Side chains at a nanobody interface

The starting design is a 120-residue nanobody that sits with all three CDR loops against its target, an Activator of Hsp90 ATPase homologue 1/2-like C-terminal domain-containing protein from Flavobacteriales.

Target sequence: MKQLEFETEINAAPEKVWETMWSAENYGKWTPGHRYEGNWETASEMRFFDKDNNGMYNRVETHIPNRELKMKHLGWIMAGELDPQNWTDSEVTYFFEPTNSGTLLKIEINALDEFVDFYHGYIPKILANIKELAEN

Starting design: QLQLQESGPGLVKPSETLSLTCTVSGGSLDSRPYYWSWIRQPPGKGLEWIGHIYGGIITKYNPSLKNRVTISVDTSKNQFSLKLSSVTAADTAVYYCARESTRTGKIDSRGQGTLVTVSS

The two are predicted to dock like this:
Amino acid sequence: MKQLEFETEINAAPEKVWETMWSAENYGKWTPGHRYEGNWETASEMRFFDKDNNGMYNRVETHIPNRELKMKHLGWIMAGELDPQNWTDSEVTYFFEPTNSGTLLKIEINALDEFVDFYHGYIPKILANIKELAEN
Amino acid sequence: QLQLQESGPGLVKPSETLSLTCTVSGGSLDSRPYYWSWIRQPPGKGLEWIGHIYGGIITKYNPSLKNRVTISVDTSKNQFSLKLSSVTAADTAVYYCARESTRTGKIDSRGQGTLVTVSS
């Protein structure tokens, strides 16, 4: 397991950044072709799908609108079917910190070793997409 | 249903670059639970892993081949490609593209294979 941290400054209010990321209308704009199911309530499950109904499902650990979202990774979704994994500490946290000019968006990941390189390649790309969408 | 199909020249001259494309239908190359791989089988020998792409962006190559291998993806065409440079007769093989599960490390789908012969 490795602790990873990513951040970007966004020239938009935390409420705008949050809506850009998590509204059902906007989610697929920064993750093209992806969708989610679930209601974001603490202790509930969120399911995240690609075009082929593959993806991940997570438990919501913390949900503070416009400020913090923390999810524990539970396993894969494989052709629409949940495939539980024995991942004990794999998680992601999103922080939306107000700044004088907008928001400091931080993503913290406790990552399985085999996915570290993927996160380093992927997360900066989605941060750039989110910044572009939220600022325009 | 998932299907993989190899395409490319069946004959390549020594010192040139072998170039193959895998067209995927019924699966997305950026799907997180899967690797998308190239493997080969030289005549009379076992299977050899060439490399894979993960999440549509991260490549990993067989260390014995890594200086000659490039795997790339075109997500708009749902294709991933192999280039193997500076080929010799030792690179003559049946080449397969495949999907591997990240959970088991096993191939759960592959193409029919295409023979590439390296010959003068």

Residues are numbered sequentially along each chain, not by an antibody scheme. CDR1 lies along a polar target loop carrying Asp50, Asp52 and Asn54, and reaches the strand residues Trp76 and Met78. CDR2 rests on a helical stretch around target Phe118, and CDR3 meets target Asp83.

However plausible they look, the structures and binding effects described here are computed predictions, not measurements. Each mutant is made from, and compared with, the parent sequence, meaning the best design so far.

Q: Binder Gly26 grazes target Asp52, and binder Pro33 rests on target Asn54, Trp76 and Met78. Is a mutant with Gly26 to Ala and Pro33 to Gly predicted to lose affinity?

A: Yes, much of the predicted affinity is lost, and no reliable binding pose emerges. Replacing proline may remove packing and loosen CDR1, but the effects of the two mutations cannot be separated.

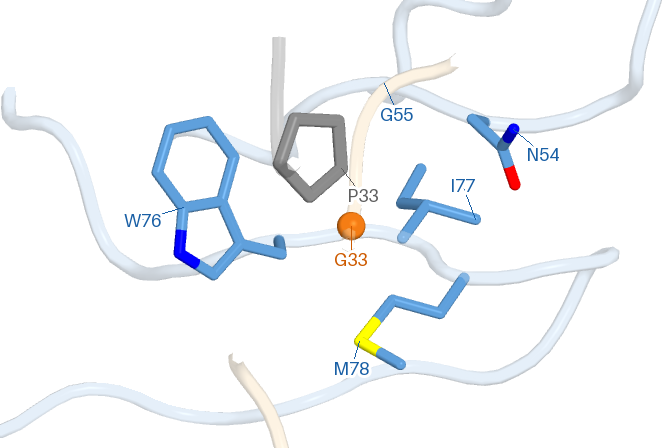
Pro33 to Gly near target Asn54, Trp76 and Met78, with the old side chain gray, the new one orange and target residues blue. Throughout, dashed lines are the polar contacts of just the one model drawn; only those that persist from model to model count as bonds in the text.

Q: Binder Ser28 hydrogen-bonds to target Asp52, and binder Arg103 forms a salt bridge with target Asp83. Do Ser28 to Glu and Arg103 to Met leave predicted binding unchanged?

A: Yes, predicted binding is about the same, and the parent sequence is kept. The nanobody sits differently, however: Glu28 has no steady partner, and Met103 lies against target His34, Phe118 and Tyr122. The new packing may offset the lost polar contacts.

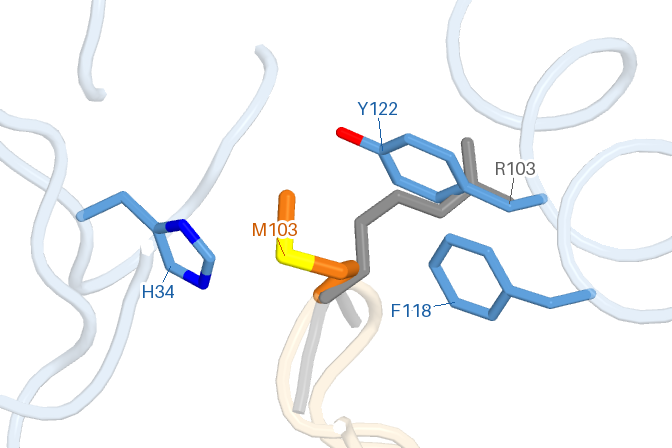
Arg103 to Met beside target His34, Phe118 and Tyr122, with the old binder overlaid on the new pose.

Q: Binder Gly27 only brushes target Asp52. How would Gly27 to Arg change modelled engagement with the target?

A: It greatly weakens modelled engagement, leaving no dependable pose. So faint a contact explains little, though the loop may need glycine's small size or backbone freedom.

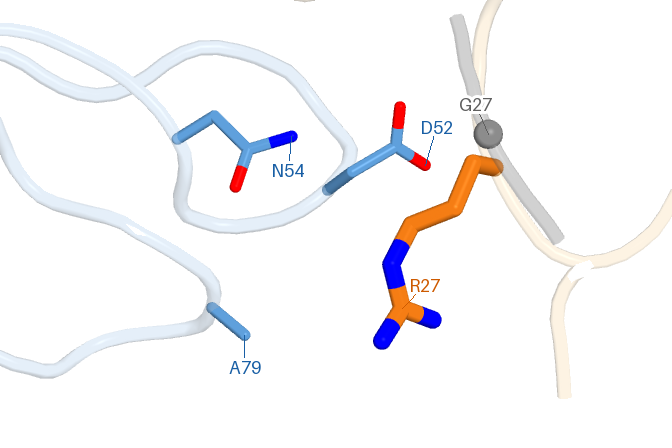
Gly27 to Arg, overlaid on the parent pose near target Asp52, Asn54 and Ala79.

Q: Binder Ile58 lies against target Asp117 and Phe118. Does Ile58 to Ser reduce predicted affinity?

A: No, it raises predicted affinity greatly, and this mutant becomes the parent sequence. Ser58 touches the same residues. A small hydroxyl group probably suits the charged aspartate better than a bulky hydrocarbon that shields it from water.

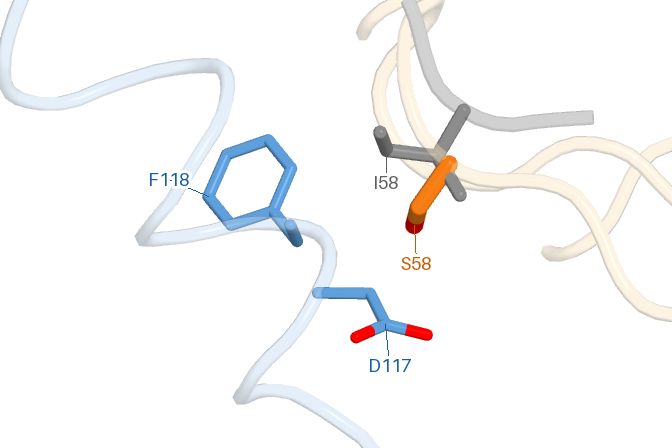
Ile58 to Ser beside target Asp117 and Phe118.

Q: Binder Ser58 now sits against target Asp117 and Phe118. After Ser58 to Leu, how well is the nanobody expected to bind?

A: Probably far less well, so serine stays. Leucine keeps the same neighbors, which supports the idea that greasy bulk is unwelcome here.

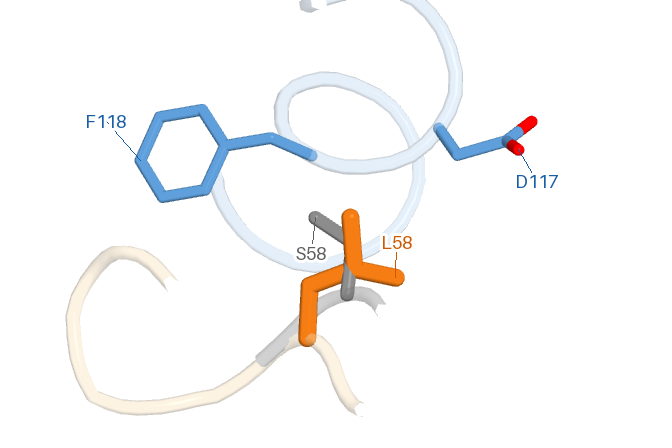
Ser58 to Leu beside target Asp117 and Phe118.

Q: Binder Asp30 makes glancing contact with target Lys51, and binder Arg103 pairs with target Asp83. Does a mutant with Asp30 to Ala and Arg103 to Glu lose computed affinity?

A: Yes, computed affinity falls steeply, and the pose becomes uncertain. Glu103 may repel target Asp83, although the other mutation could also contribute.

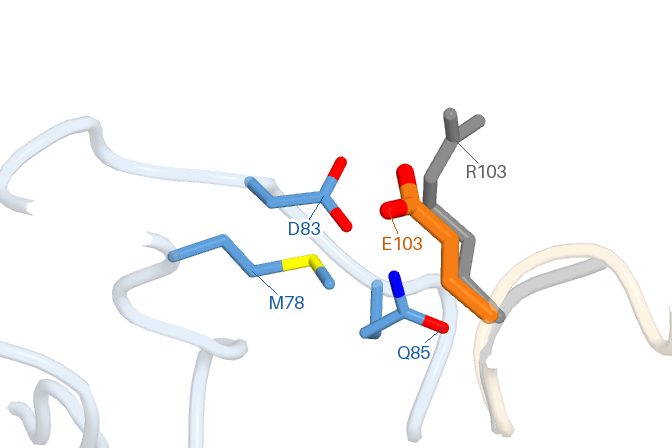
Arg103 to Glu, overlaid on the parent pose near target Met78, Asp83 and Gln85.

Q: Binder Arg32 leans on target Trp76 and Phe118. Does Arg32 to Ile leave predicted binding unchanged?

A: No, predicted binding goes up, and Ile32 joins the parent sequence. It nestles against target Gly55, Met56 and Trp76, while binder Thr102 gains contact with that same tryptophan. This largely nonpolar patch seems to prefer a compact hydrophobic side chain to a long, charged one.

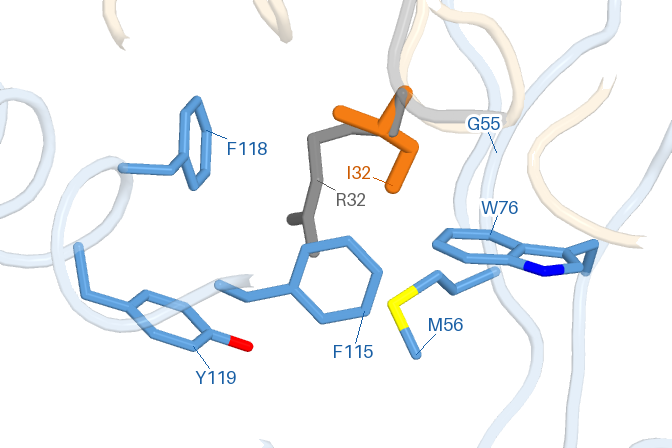
Arg32 to Ile among target Gly55, Met56, Trp76 and Phe118.

Q: Binder Ile57 covers target Phe118, Gly121 and Tyr122. How would Ile57 to Thr change modelled engagement?

A: It weakens modelled engagement sharply. Thr57 holds only target Gly121, although binder Ile32 now reaches target Phe118. Threonine is probably too small and polar to span the aromatic rings.

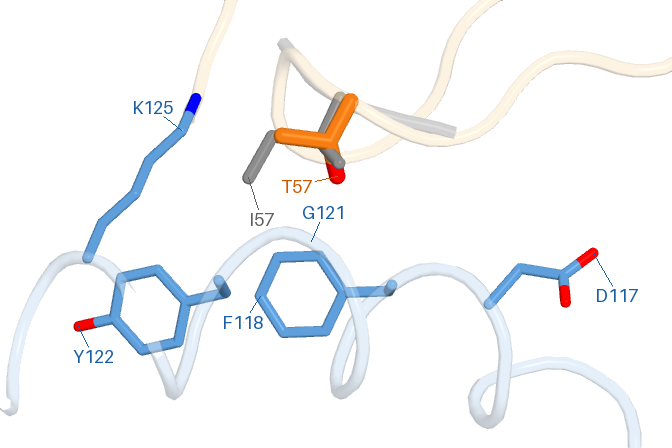
Ile57 to Thr near target Phe118, Gly121 and Tyr122.

Q: Binder Tyr34 rests on target Met78, and binder Arg103 forms its salt bridge with target Asp83. Do Tyr34 to Arg and Arg103 to Asp reduce predicted affinity?

A: Yes, the predicted reduction is large, and no trustworthy pose remains. Lost aromatic packing, repulsion between the two aspartates, or both could be responsible.

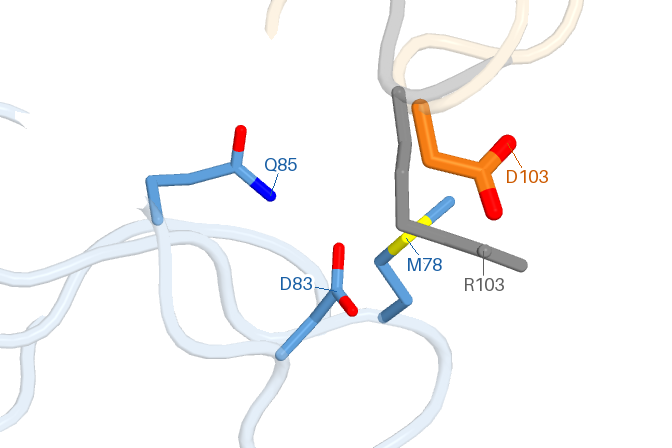
Arg103 to Asp, overlaid on the parent pose near target Met78, Asp83 and Gln85.

Q: Binder Ser31 hydrogen-bonds to target Asp50 and Asn54, and binder Pro33 contacts target Asn54, Trp76 and Met78. After Ser31 to Lys and Pro33 to Ala, how well is the nanobody expected to bind?

A: Probably far less well, and it cannot be placed with confidence. The pair may disturb both hydrogen bonding and packing in CDR1, but each mutation's share is unknown.

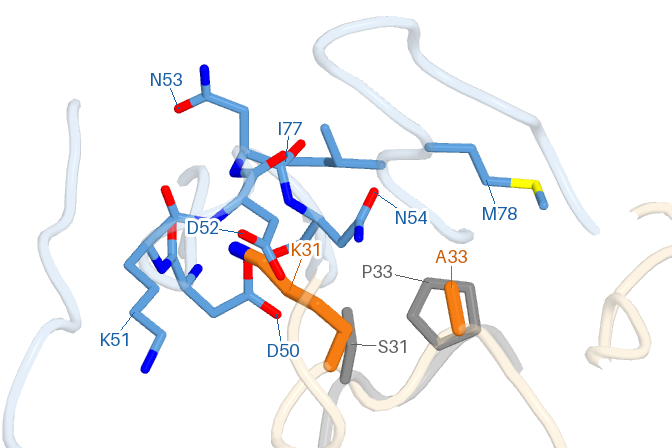
Ser31 to Lys and Pro33 to Ala, overlaid on the parent pose near target Asp50, Asn54 and Met78.

Q: Binder Ile57 spans target Phe118, Gly121 and Tyr122. Does the Ile57 to Val mutant lose predicted affinity?

A: Yes, the predicted loss is large. Val57 touches target Phe118, Gly121 and Lys125 but not Tyr122, and binder Asp30 comes close to the like-charged target Asp50. Valine is nonpolar yet fares poorly like threonine, which suggests that isoleucine's extra reach matters.

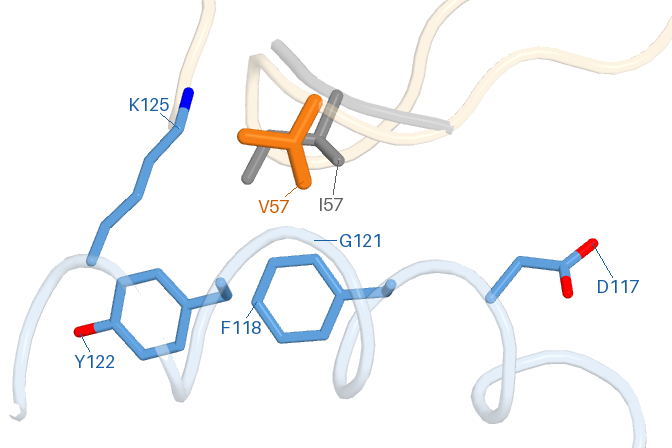
Ile57 to Val near target Phe118, Gly121, Tyr122 and Lys125.

Q: Binder Thr102 lies against target Trp76 and hydrogen-bonds to it. Does Thr102 to Phe leave computed binding unchanged?

A: No, computed binding goes far down. Phe102 contacts target Trp76, Glu114 and Phe115, but the hydrogen bond disappears, as does one from binder Tyr35 to target Glu114. The ring may be too bulky for this spot, even though it touches more of the target.

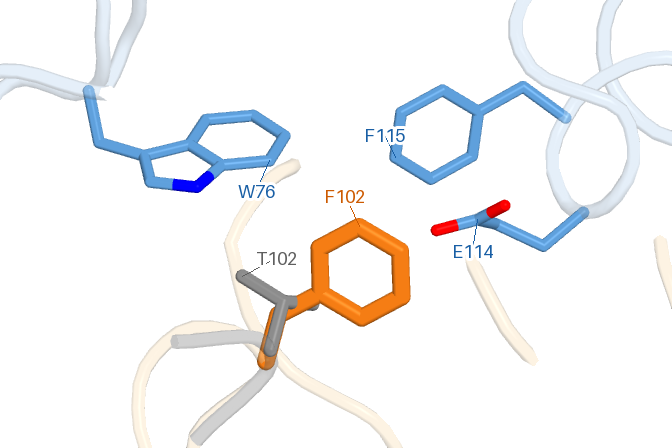
Thr102 to Phe among target Trp76, Glu114 and Phe115.

Q: Binder Ser31 has target Asp50 and Asn54 as hydrogen-bond partners. How would Ser31 to Arg alone change modelled engagement?

A: It weakens modelled engagement severely, and no clear pose is found. A positive charge might seem to suit an acidic loop, but arginine probably cannot fit where serine bonds at close range.

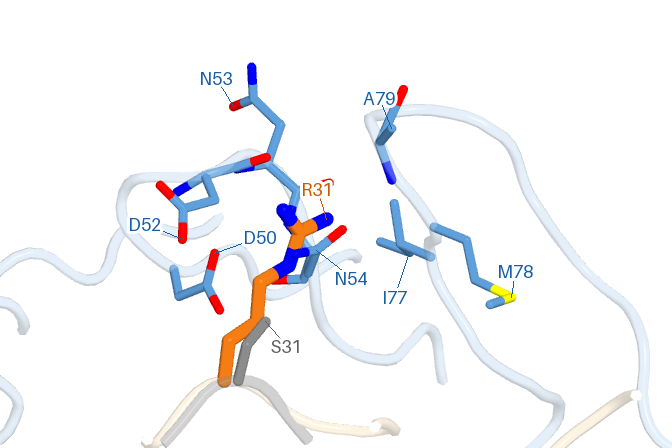
Ser31 to Arg, overlaid on the parent pose near target Asp50, Asp52 and Asn54.

Q: Binder Thr102 hydrogen-bonds to target Trp76, and binder Arg103 pairs with target Asp83. Do Thr102 to Val and Arg103 to Ala reduce predicted affinity?

A: No, they raise predicted affinity, and both enter the parent sequence. Val102 fits against target Trp76 and Phe115, while Ala103 only skims target Trp76, Asp83 and Gln85. The salt bridge and threonine's hydrogen bond are gone, along with the bond from binder Tyr35 to target Glu114. Better nonpolar packing may outweigh these losses, but the gain belongs to the pair.

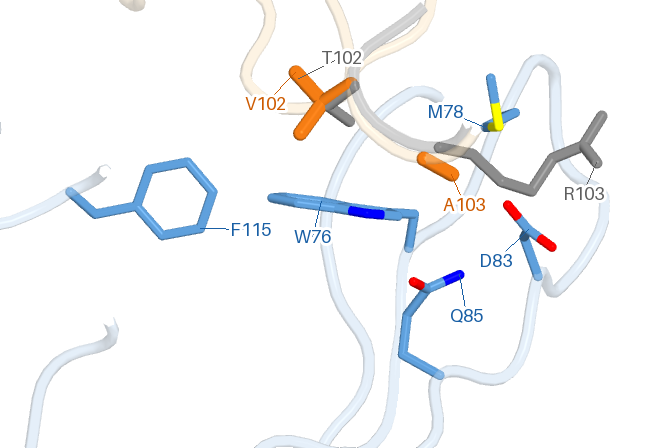
Thr102 to Val and Arg103 to Ala near target Trp76, Asp83, Gln85 and Phe115.

Q: Binder Ala103 scarcely reaches target Trp76, Asp83 and Gln85. After Ala103 to Ile, how well is the nanobody expected to bind?

A: Probably less well, so alanine stays. Ile103 presses on target Trp76, Met78 and Asp83. Covering the aspartate with hydrocarbon may cost more than the added packing returns.

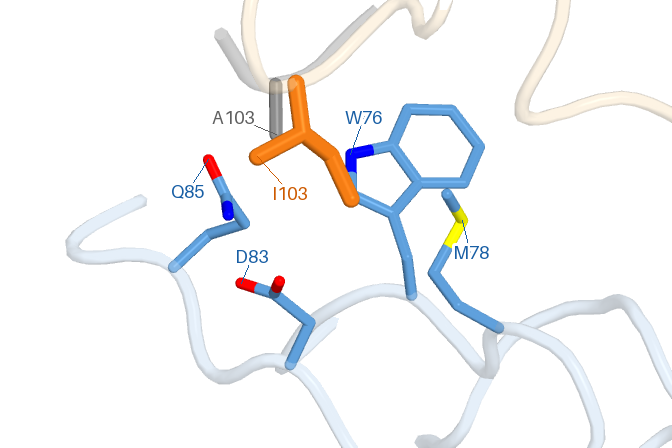
Ala103 to Ile among target Trp76, Met78, Asp83 and Gln85.

Q: Binder Ser31 still hydrogen-bonds to target Asp50 and Asn54. Does the Ser31 to Leu mutant lose computed affinity?

A: Yes, computed affinity drops heavily, with no reliable pose. Leucine's side chain cannot hydrogen-bond, and since arginine also fares badly, the site seems to need a residue both small and polar.

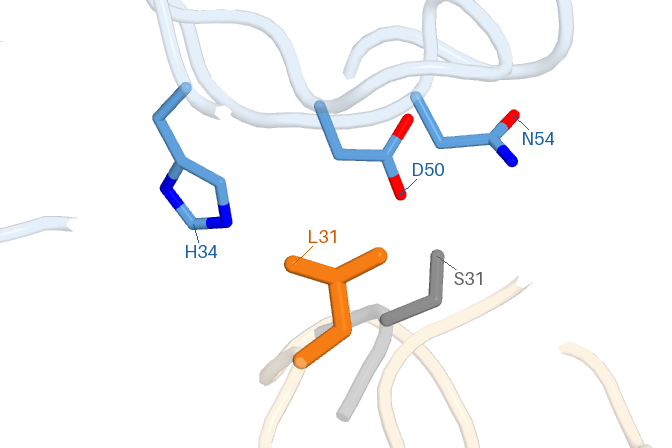
Ser31 to Leu near target His34, Asp50 and Asn54.

Q: Binder Tyr54 rests on target Phe115 and Phe118, and binder Val102 on target Trp76 and Phe115. How would Tyr54 to Phe with Val102 to Thr change modelled engagement?

A: They weaken modelled engagement. Phe54 keeps tyrosine's partners. Thr102 regains its hydrogen bond to target Trp76 but leaves Phe115, and binder Tyr35 bonds to target Glu114 again. This fits a preference for valine's packing, though losing the tyrosine hydroxyl could also matter.

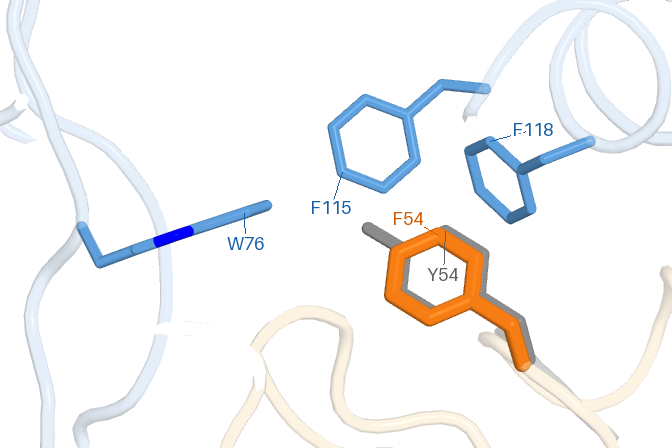
Tyr54 to Phe near target Trp76, Phe115 and Phe118.

Q: Binder Ser58 touches target Asp117 and Phe118. How would Ser58 to Asn change predicted engagement?

A: It weakens predicted engagement, so the parent sequence stands. Asn58 has the same neighbors, and contacts alone do not explain the drop. Isoleucine, leucine and asparagine are all larger than serine, which suggests that size matters as well as polarity.

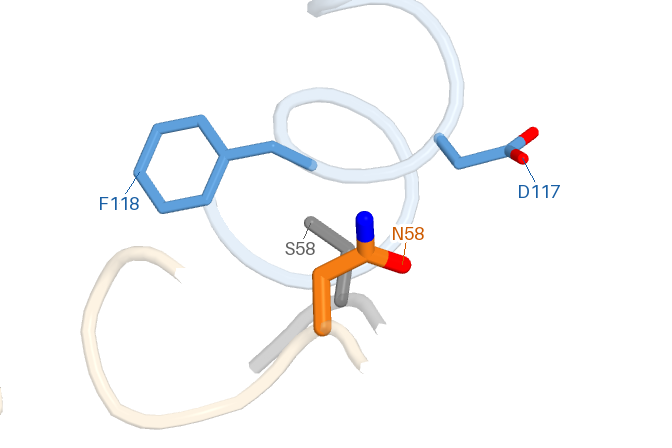
Ser58 to Asn beside target Asp117 and Phe118.

The best design overall carries Arg32 to Ile, Ile58 to Ser, Thr102 to Val and Arg103 to Ala. It is predicted to bind far better than the start, with a confidently modelled interface.

Final design: QLQLQESGPGLVKPSETLSLTCTVSGGSLDSIPYYWSWIRQPPGKGLEWIGHIYGGISTKYNPSLKNRVTISVDTSKNQFSLKLSSVTAADTAVYYCARESVATGKIDSRGQGTLVTVSS

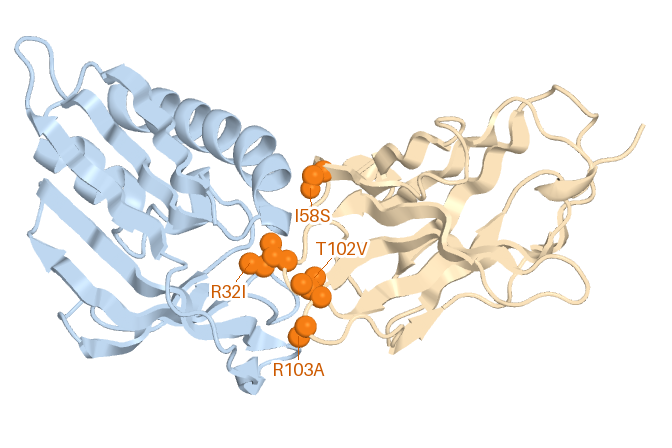
The final complex, with the target pale blue, the binder pale orange and side chains that differ from the start as orange spheres.

In CDR1, the predictions favor small hydrogen-bonding residues facing the target's acidic loop: Ser31 for target Asp50 and Asn54, supported by Ser28 for target Lys51 and Asp52. Beside them, binder Ile32, Pro33 and Tyr34 supply nonpolar packing around target Met56, Trp76 and Met78, although the proline and tyrosine are only ever changed alongside other residues.

In CDR2, they favor the full reach of Ile57 toward target Tyr122 and a small, polar Ser58 beside target Asp117, with binder Tyr54 on target Phe115 and Phe118. In CDR3, they favor compact Val102 against target Trp76 and Phe115, paired with a small Ala103. With that pair, the salt bridge to target Asp83 is dispensable.

On the binder, the predictions argue against arginine at 27, large side chains at 31 or 58, shorter ones at 57, phenylalanine at 102 and isoleucine at 103. Acidic residues at 103 also look best avoided, though that evidence comes only from double mutants.